Side-chain replacements in a minibinder against a thioredoxin-like protein

The target, a thioredoxin-like protein in the BshC interaction network: MKEITTDQEWHDLFKQSDDGPVLLLKHSTTCPISAEAYDEFQSFINSSNENAHTYAMVKVIESRPVSNLISEELGVKHESPQLFILDKKQVKWVDSHFSITKKKIEKALA

The starting 90-residue binder: SLRRHNRIVRRIALAGMVVVANGSQRAKEQILALLAELGVEPSPRDLELLVAALAHTAAEHPGPTREERADNFSVVVKSFIERQKEKMAQ

Predicted starting complex, target first:
């Protein structure tokens, strides 16, 4: 999964969602439940066809301006951890906290 | 009922605010009792994860009102309960 750190990388990801689903994790490096969500997301990626989707993450503390911009432009209240599925420049699915599991990601893409 | 569930969730969130503020053991016991009313009995480790998640939420959403802070905690509590019930079904 690719780490984004700039507004331009975020806008490129958003535009990329016109060409297929983009999965974007808002991650906190200091939070145990964010570490669990990260592991669940990585497990999903490892079990997927790695070219089936675009996989990205943003570190919500280290890249706070980008994290805030994502919430502002999508109109979705910031949570951490938080996982988006973007498609055609729309939020197709979002979930947070203890709900970010491989099974839920699979179900959301089915 | 969904209304009873949401009332209990909110009470857990309020008790969580006390735990985050001062580490109250009595408030932790209240959280466990309220979770038990919903059929949820977390391990000690999972209760620690809930408290850590609430502390993180307080830092991310310092909201000016008690109601806003309780709402933010309720979101986390709901996701925790759902996850616990999934574990119990396995």
């Amino acid at each position: 999964m690719k780490e984004i750190t700039t507004d331009q990388e975020w806008h490129d990801l958003f535009k990329q969602s016109d060409d297929g689903p983009v999965l974007l994790l808002k991650h906190s490096t200091t939070c145990p439940i964010s570490a669990e969500a990260y592991d669940e997301f990585q497990s999903f990626i490892n079990s997927s066809n790695e070219n089936a989707h675009t996989y990205a993450m943003v570190k919500v503390i280290e890249s706070r301006p980008v994290s805030n911009l994502i919430s502002e432009e999508l109109g979705v209240k910031h949570e951490s951890p938080q996982l988006f599925i973007l498609d055609k420049k729309q939020v197709k699915w979002v979930d947070s906290h203890f709900s970010i599991t491989k099974k839920k990601i699979e179900k959301a893409l089915a | 009922s969904l209304r009873r569930h949401n009332r209990i969730v909110r009470r857990i969130a309020l008790a969580g605010m006390v735990v985050v503020a001062n580490g109250s053991q009595r408030a932790k016991e209240q959280i466990l009792a309220l979770l038990a009313e919903l059929g949820v009995e977390p391990s000690p480790r999972d209760l620690e994860l809930l408290v850590a998640a609430l502390a993180h939420t307080a830092a991310e959403h310092p909201g000016p009102t008690r109601e806003e802070r309780a709402d933010n905690f309720s979101v986390v509590v709901k996701s925790f309960i759902e996850r616990q019930k999934e574990k119990m079904a396995q």

The target's site combines a nonpolar patch (Cys31, Pro32, Ile33, Phe98) with polar residues (His78, Ser80, His97) and charges (Glu36, Arg64, Lys77, Glu79, Lys104). The binder meets it with helices 3 and 4 and the loop between them. All structures and binding outcomes here come from prediction, and none has been measured.

1. Q: Does p.His56Thr/p.Asn72Asp damage the starting interface? A: Yes, binding is predicted to suffer. Binder His56 rests against target Cys31 and hydrogen-bonds to Ser80, whereas the shorter threonine only grazes Cys31. Binder Asp72 turns a hydrogen bond with target Lys77 into a salt bridge, but binder Glu60 loses its bridge to target Arg64. The starting design remains the running best.

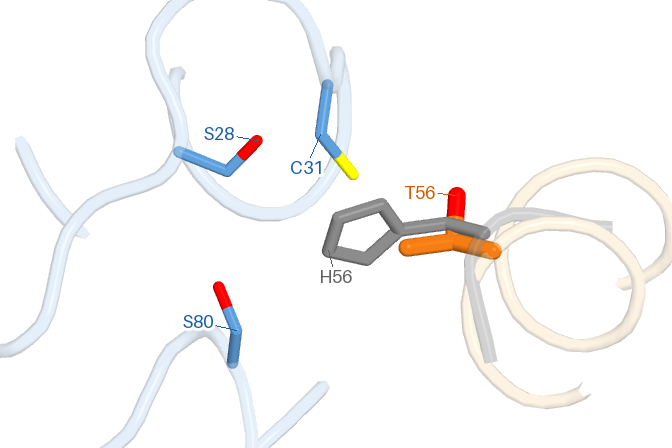
Binder p.His56Thr, old side chain gray and new orange, with target Ser28, Cys31 and Ser80 in blue. In every panel, a dashed line is a polar contact in that particular model; a bond that most other predictions lack is treated as absent in the text.

2. Q: Is it correct that p.Ala53Asp/p.His56Tyr outperforms the running best? A: No, it is predicted to underperform badly. Binder Ala53 normally nestles against target Ile33 and Phe98, and binder His56 against target Cys31 and Ser80. The mutant cannot be placed reliably, so a charge in the nonpolar patch and crowding by tyrosine are only possible explanations.

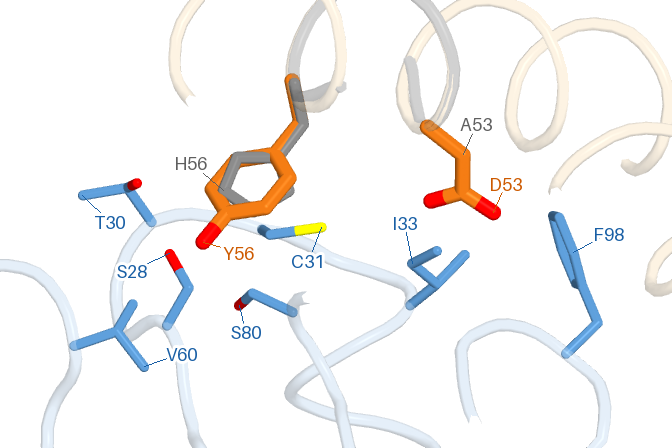
Binder p.Ala53Asp/p.His56Tyr overlaid on the earlier pose, near target Cys31, Ile33, Ser80 and Phe98.

3. Q: What is the expected outcome of p.Lys28Arg? A: Predicted binding is about unchanged. Neither side chain at this position in binder helix 2 keeps contact with the target, and the lysine stays.

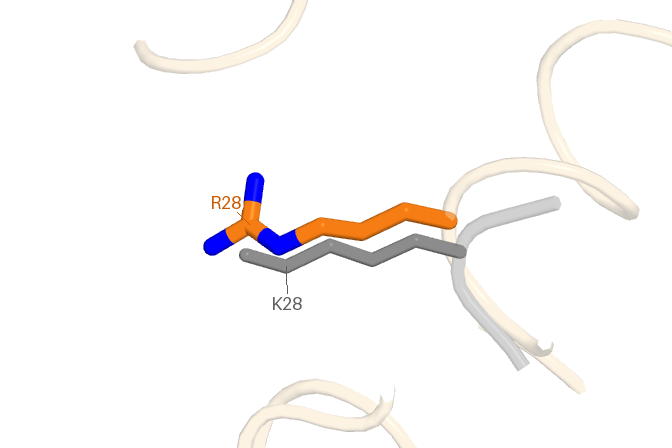
Binder p.Lys28Arg, with no target residue near enough to draw.

4. Q: Is p.Asn72Trp/p.Val76Phe an improvement over the running best? A: No, it is predicted to be a large step backward. In binder helix 4, Asn72 hydrogen-bonds to target Lys77, while Val76 fits against target His97 and Phe98. The aromatic replacements may be too bulky, though the mutant has no dependable pose to show this.

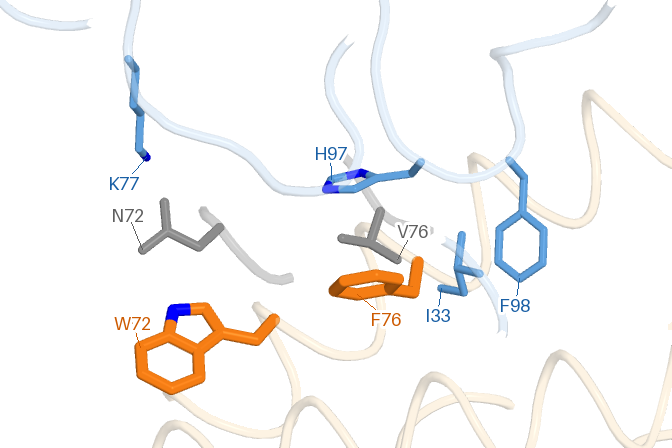
Binder p.Asn72Trp/p.Val76Phe with target Ile33, Lys77, His97 and Phe98.

5. Q: Is p.Gly63Ala harmful or helpful? A: Helpful, according to the prediction, and it is carried forward. Neither residue in this binder loop steadily touches the target, but nearby binder Glu60 now leans on target Ser80. Alanine may help by making the loop less flexible.

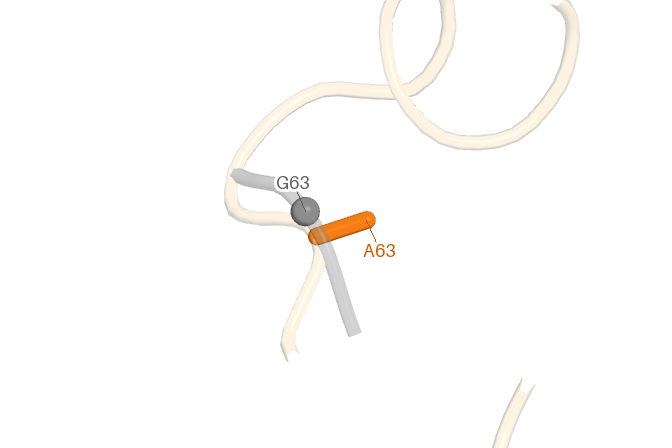
Binder p.Gly63Ala, with no target residue within drawing range.

6. Q: Does p.Arg83His damage the interface? A: Yes, modelled binding suffers. Arg83, in binder helix 4, lies against target Phe98 and Thr101. Histidine keeps Phe98 and hydrogen-bonds to its backbone, but gives up Thr101. Binder Ser79 gains a bond to target Ser99, while binder Glu60, His61 and Val76 lose contacts with target Ser80, Glu79 and Phe98, respectively. The losses seem to outweigh the gains.

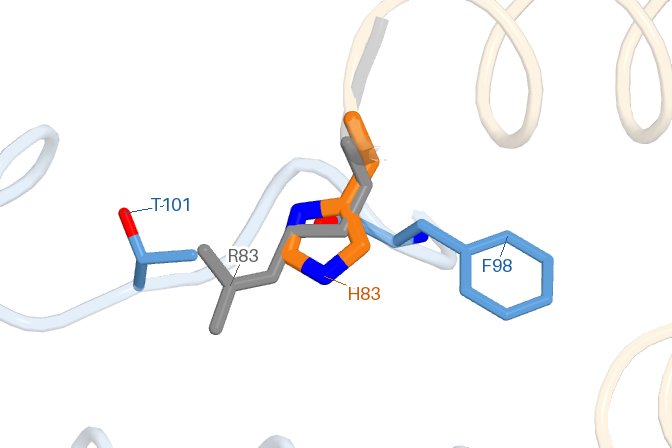
Binder p.Arg83His with target Phe98 and Thr101.

7. Q: Is it correct that p.Leu49Lys/p.His56Thr outperforms the running best? A: No, its computed binding is far poorer. Leu49, in binder helix 3, covers target Pro32 and Ile33. Lysine keeps Ile33 and trades Pro32 for a salt bridge to target Glu36, while binder positions 56 and 60 lose hold of target Ser80. Both mutants containing Thr56 fall behind, suggesting that the histidine matters, although neither isolates it.

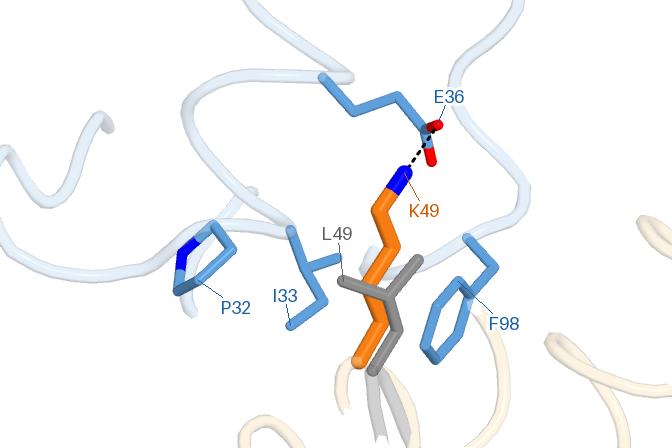
Binder p.Leu49Lys with target Pro32, Ile33, Glu36 and Phe98.

8. Q: What is the expected outcome of p.His61Asn/p.Lys85Leu? A: Improved binding is predicted, and both replacements join the running best. In the binder loop, Asn61 keeps the hydrogen bond to the backbone of target His78 but drops the one to Glu79. Binder Glu60 slips off target Ser80, and position 85 in binder helix 4 has no lasting contact either way. These contacts do not explain the gain.

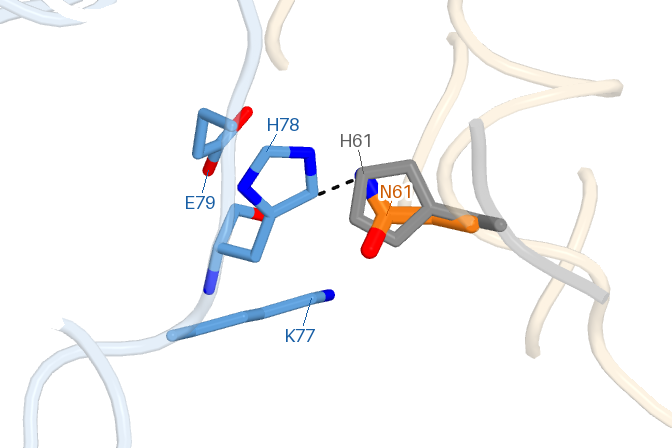
Binder p.His61Asn with target Lys77, His78 and Glu79.

9. Q: Is p.Thr57Ala/p.Val75Lys an improvement over the running best? A: Yes, a predicted improvement, and both are kept. Binder Val75 only brushes target Glu79 and His97, whereas the longer, positive lysine lies along Glu79 and forms a salt bridge. Binder position 57 gives up a faint touch on target His97. Binder Glu60 regains target Ser80, and binder Arg83 leaves target Phe98. The new bridge is a plausible contributor, but neither replacement is tested alone.

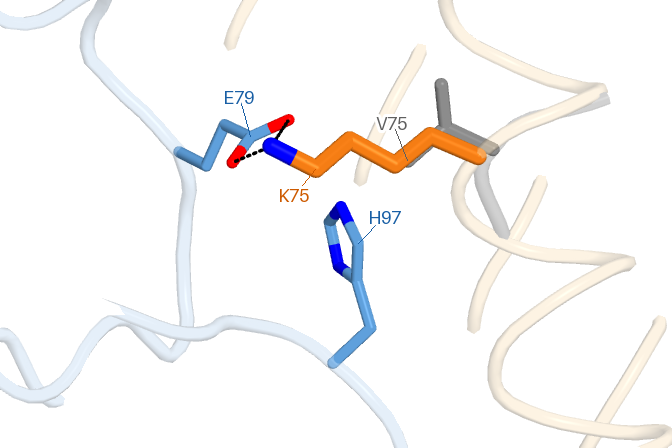
Binder p.Val75Lys with target Glu79 and His97.

10. Q: Is p.Asn72Gln harmful or helpful? A: Harmful, as modelled. Glutamine offers the same amide on a longer arm, yet the hydrogen bond to target Lys77 disappears, suggesting that reach matters here. Binder Arg45 also loses a salt bridge to target Glu36, although binder Asn61 settles against target His78.

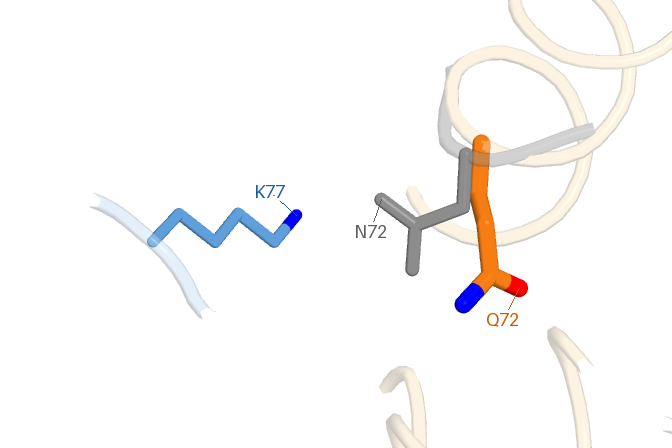
Binder p.Asn72Gln with target Lys77.

11. Q: Does p.Leu49Phe/p.Glu60Lys damage the interface? A: Yes, binding is expected to suffer greatly. Binder Glu60 pairs with target Arg64 and hydrogen-bonds to His78, so lysine would bring like charges together. Phenylalanine also adds bulk where binder Leu49 meets target Pro32 and Ile33. With no trustworthy pose for the mutant, either could be responsible.

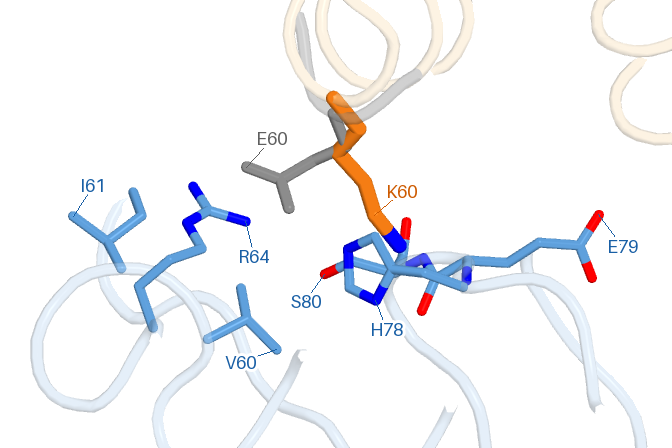
Binder p.Glu60Lys overlaid on the earlier pose, near target Arg64, His78 and Ser80.

12. Q: Is it correct that p.Leu50Tyr outperforms the running best? A: No, it is predicted to underperform. From binder helix 3, both side chains merely skim target Phe98, and binder Arg83 returns to that ring. The contacts offer no clear reason for the decline.

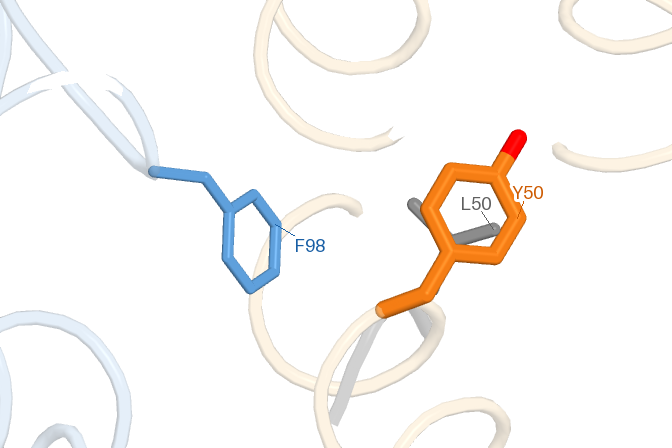
Binder p.Leu50Tyr with target Phe98.

13. Q: What is the expected outcome of p.Leu50Trp? A: Predicted binding is greatly diminished. Tryptophan does press on target Phe98, and binder Arg83 gains contacts with that ring and target Glu36. However, binder Arg45, Leu49 and Val76 lose target Glu36, Ile33 and Phe98, respectively. A large ring here may disturb how the neighbouring side chains fit.

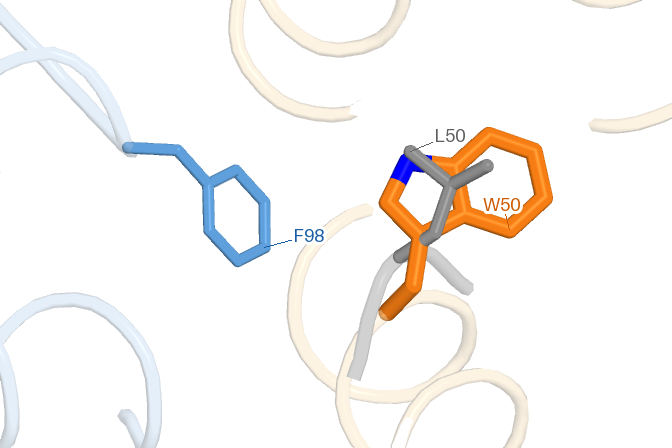
Binder p.Leu50Trp with target Phe98.

14. Q: Is p.Asn72Met/p.Glu82Ile an improvement over the running best? A: No, the prediction is a major setback. The nonpolar replacements remove the binder's hydrogen bond from Asn72 to target Lys77 and its salt bridge from Glu82 to target Lys104. Binder Glu86 takes over that bridge, apparently without making up the loss, and binder Glu60 parts from target Ser80.

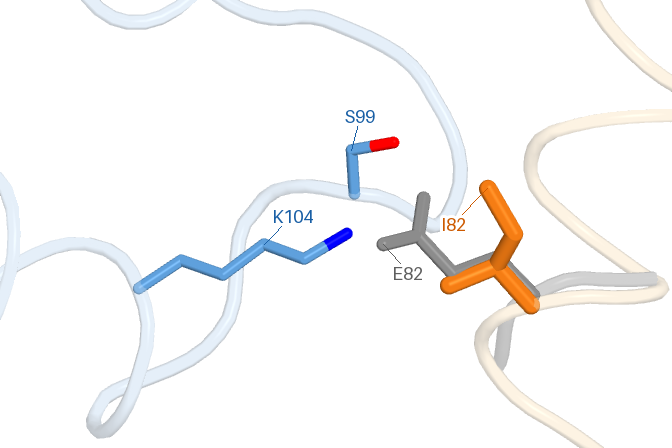
Binder p.Glu82Ile with target Ser99 and Lys104.

15. Q: Is p.Ala53Glu harmful or helpful? A: Very harmful to predicted binding. Glutamate still sits against target Ile33 and Phe98 and adds a hydrogen bond to His97. Despite extra packing by binder Glu82 and Arg83, target Ser80 loses its hydrogen bond with binder His56 and its contact with binder Glu60. The bridge from binder Arg45 to target Glu36 also breaks. Together with the earlier aspartate mutant, this suggests that the spot poorly tolerates a larger, charged residue.

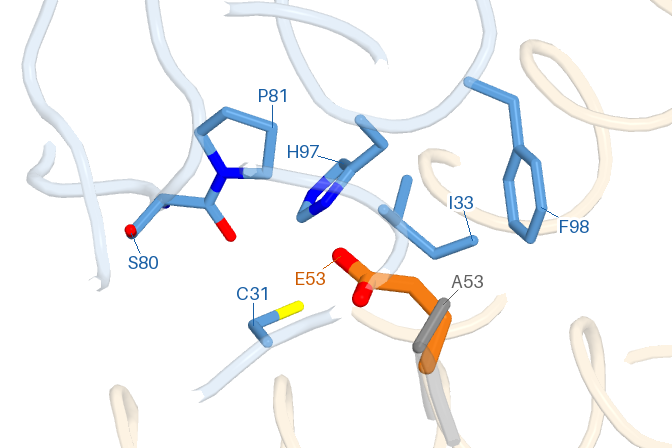
Binder p.Ala53Glu with target Ile33, Ser80, His97 and Phe98.

16. Q: Does p.Leu49Tyr/p.Leu50Ile damage the interface? A: Yes, computed binding suffers. Binder Tyr49 leaves target Pro32 and Ile33 for Phe98, which binder Ile50, like leucine, hardly reaches. Binder Arg83 replaces Arg45 as the partner of target Glu36, and binder His56 gains a bond to the backbone of target Ser80. Uncovering part of the nonpolar patch may cost more than these contacts return.

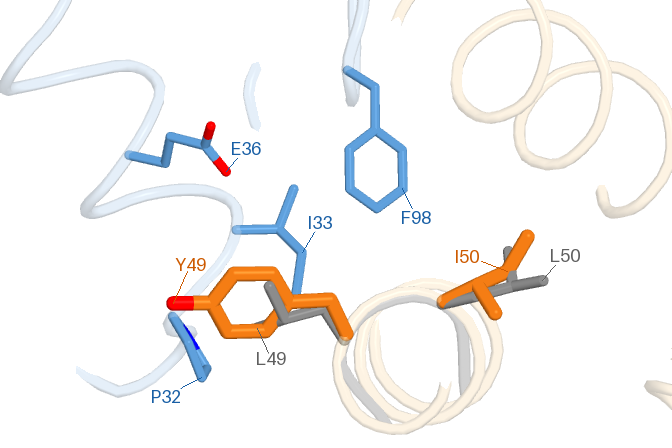
Binder p.Leu49Tyr/p.Leu50Ile with target Pro32, Ile33, Glu36 and Phe98.

The best design overall is mutant 9, which carries p.Thr57Ala/p.His61Asn/p.Gly63Ala/p.Val75Lys/p.Lys85Leu and is predicted to bind far better than the start, with a confidently modelled interface.

Its sequence: SLRRHNRIVRRIALAGMVVVANGSQRAKEQILALLAELGVEPSPRDLELLVAALAHAAAENPAPTREERADNFSKVVKSFIERQLEKMAQ

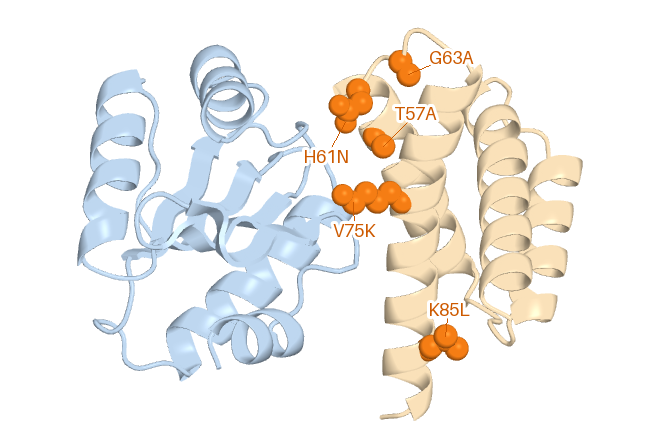
The final complex, target pale blue and binder pale orange, with side chains that differ from the start as orange spheres.

For this target, the predictions favor a snug, largely nonpolar centre. Binder Leu49 covers target Pro32 and Ile33, while binder Ala53, Val76, Ser79 and Phe80 gather around target Phe98. Around that centre they favor polar side chains of matching charge and reach: binder Arg45, His56, Glu60, Asn72, Lys75, Glu82 and Arg83 meet target Glu36, Ser80, Arg64, Lys77, Glu79, Lys104 and Glu40, respectively. The favored binder loop has alanine at 63 and keeps its hydrogen bond to the backbone of target His78.

The predictions disfavor an acid at binder position 53, aromatic rings at 50, glutamine at 72 and histidine at 83. Less certainly, because the replacements come in pairs, they disfavor disturbing binder Leu49, His56, Glu60, Val76 or Glu82. A new contact tends to bring no predicted benefit when several established ones are lost with it.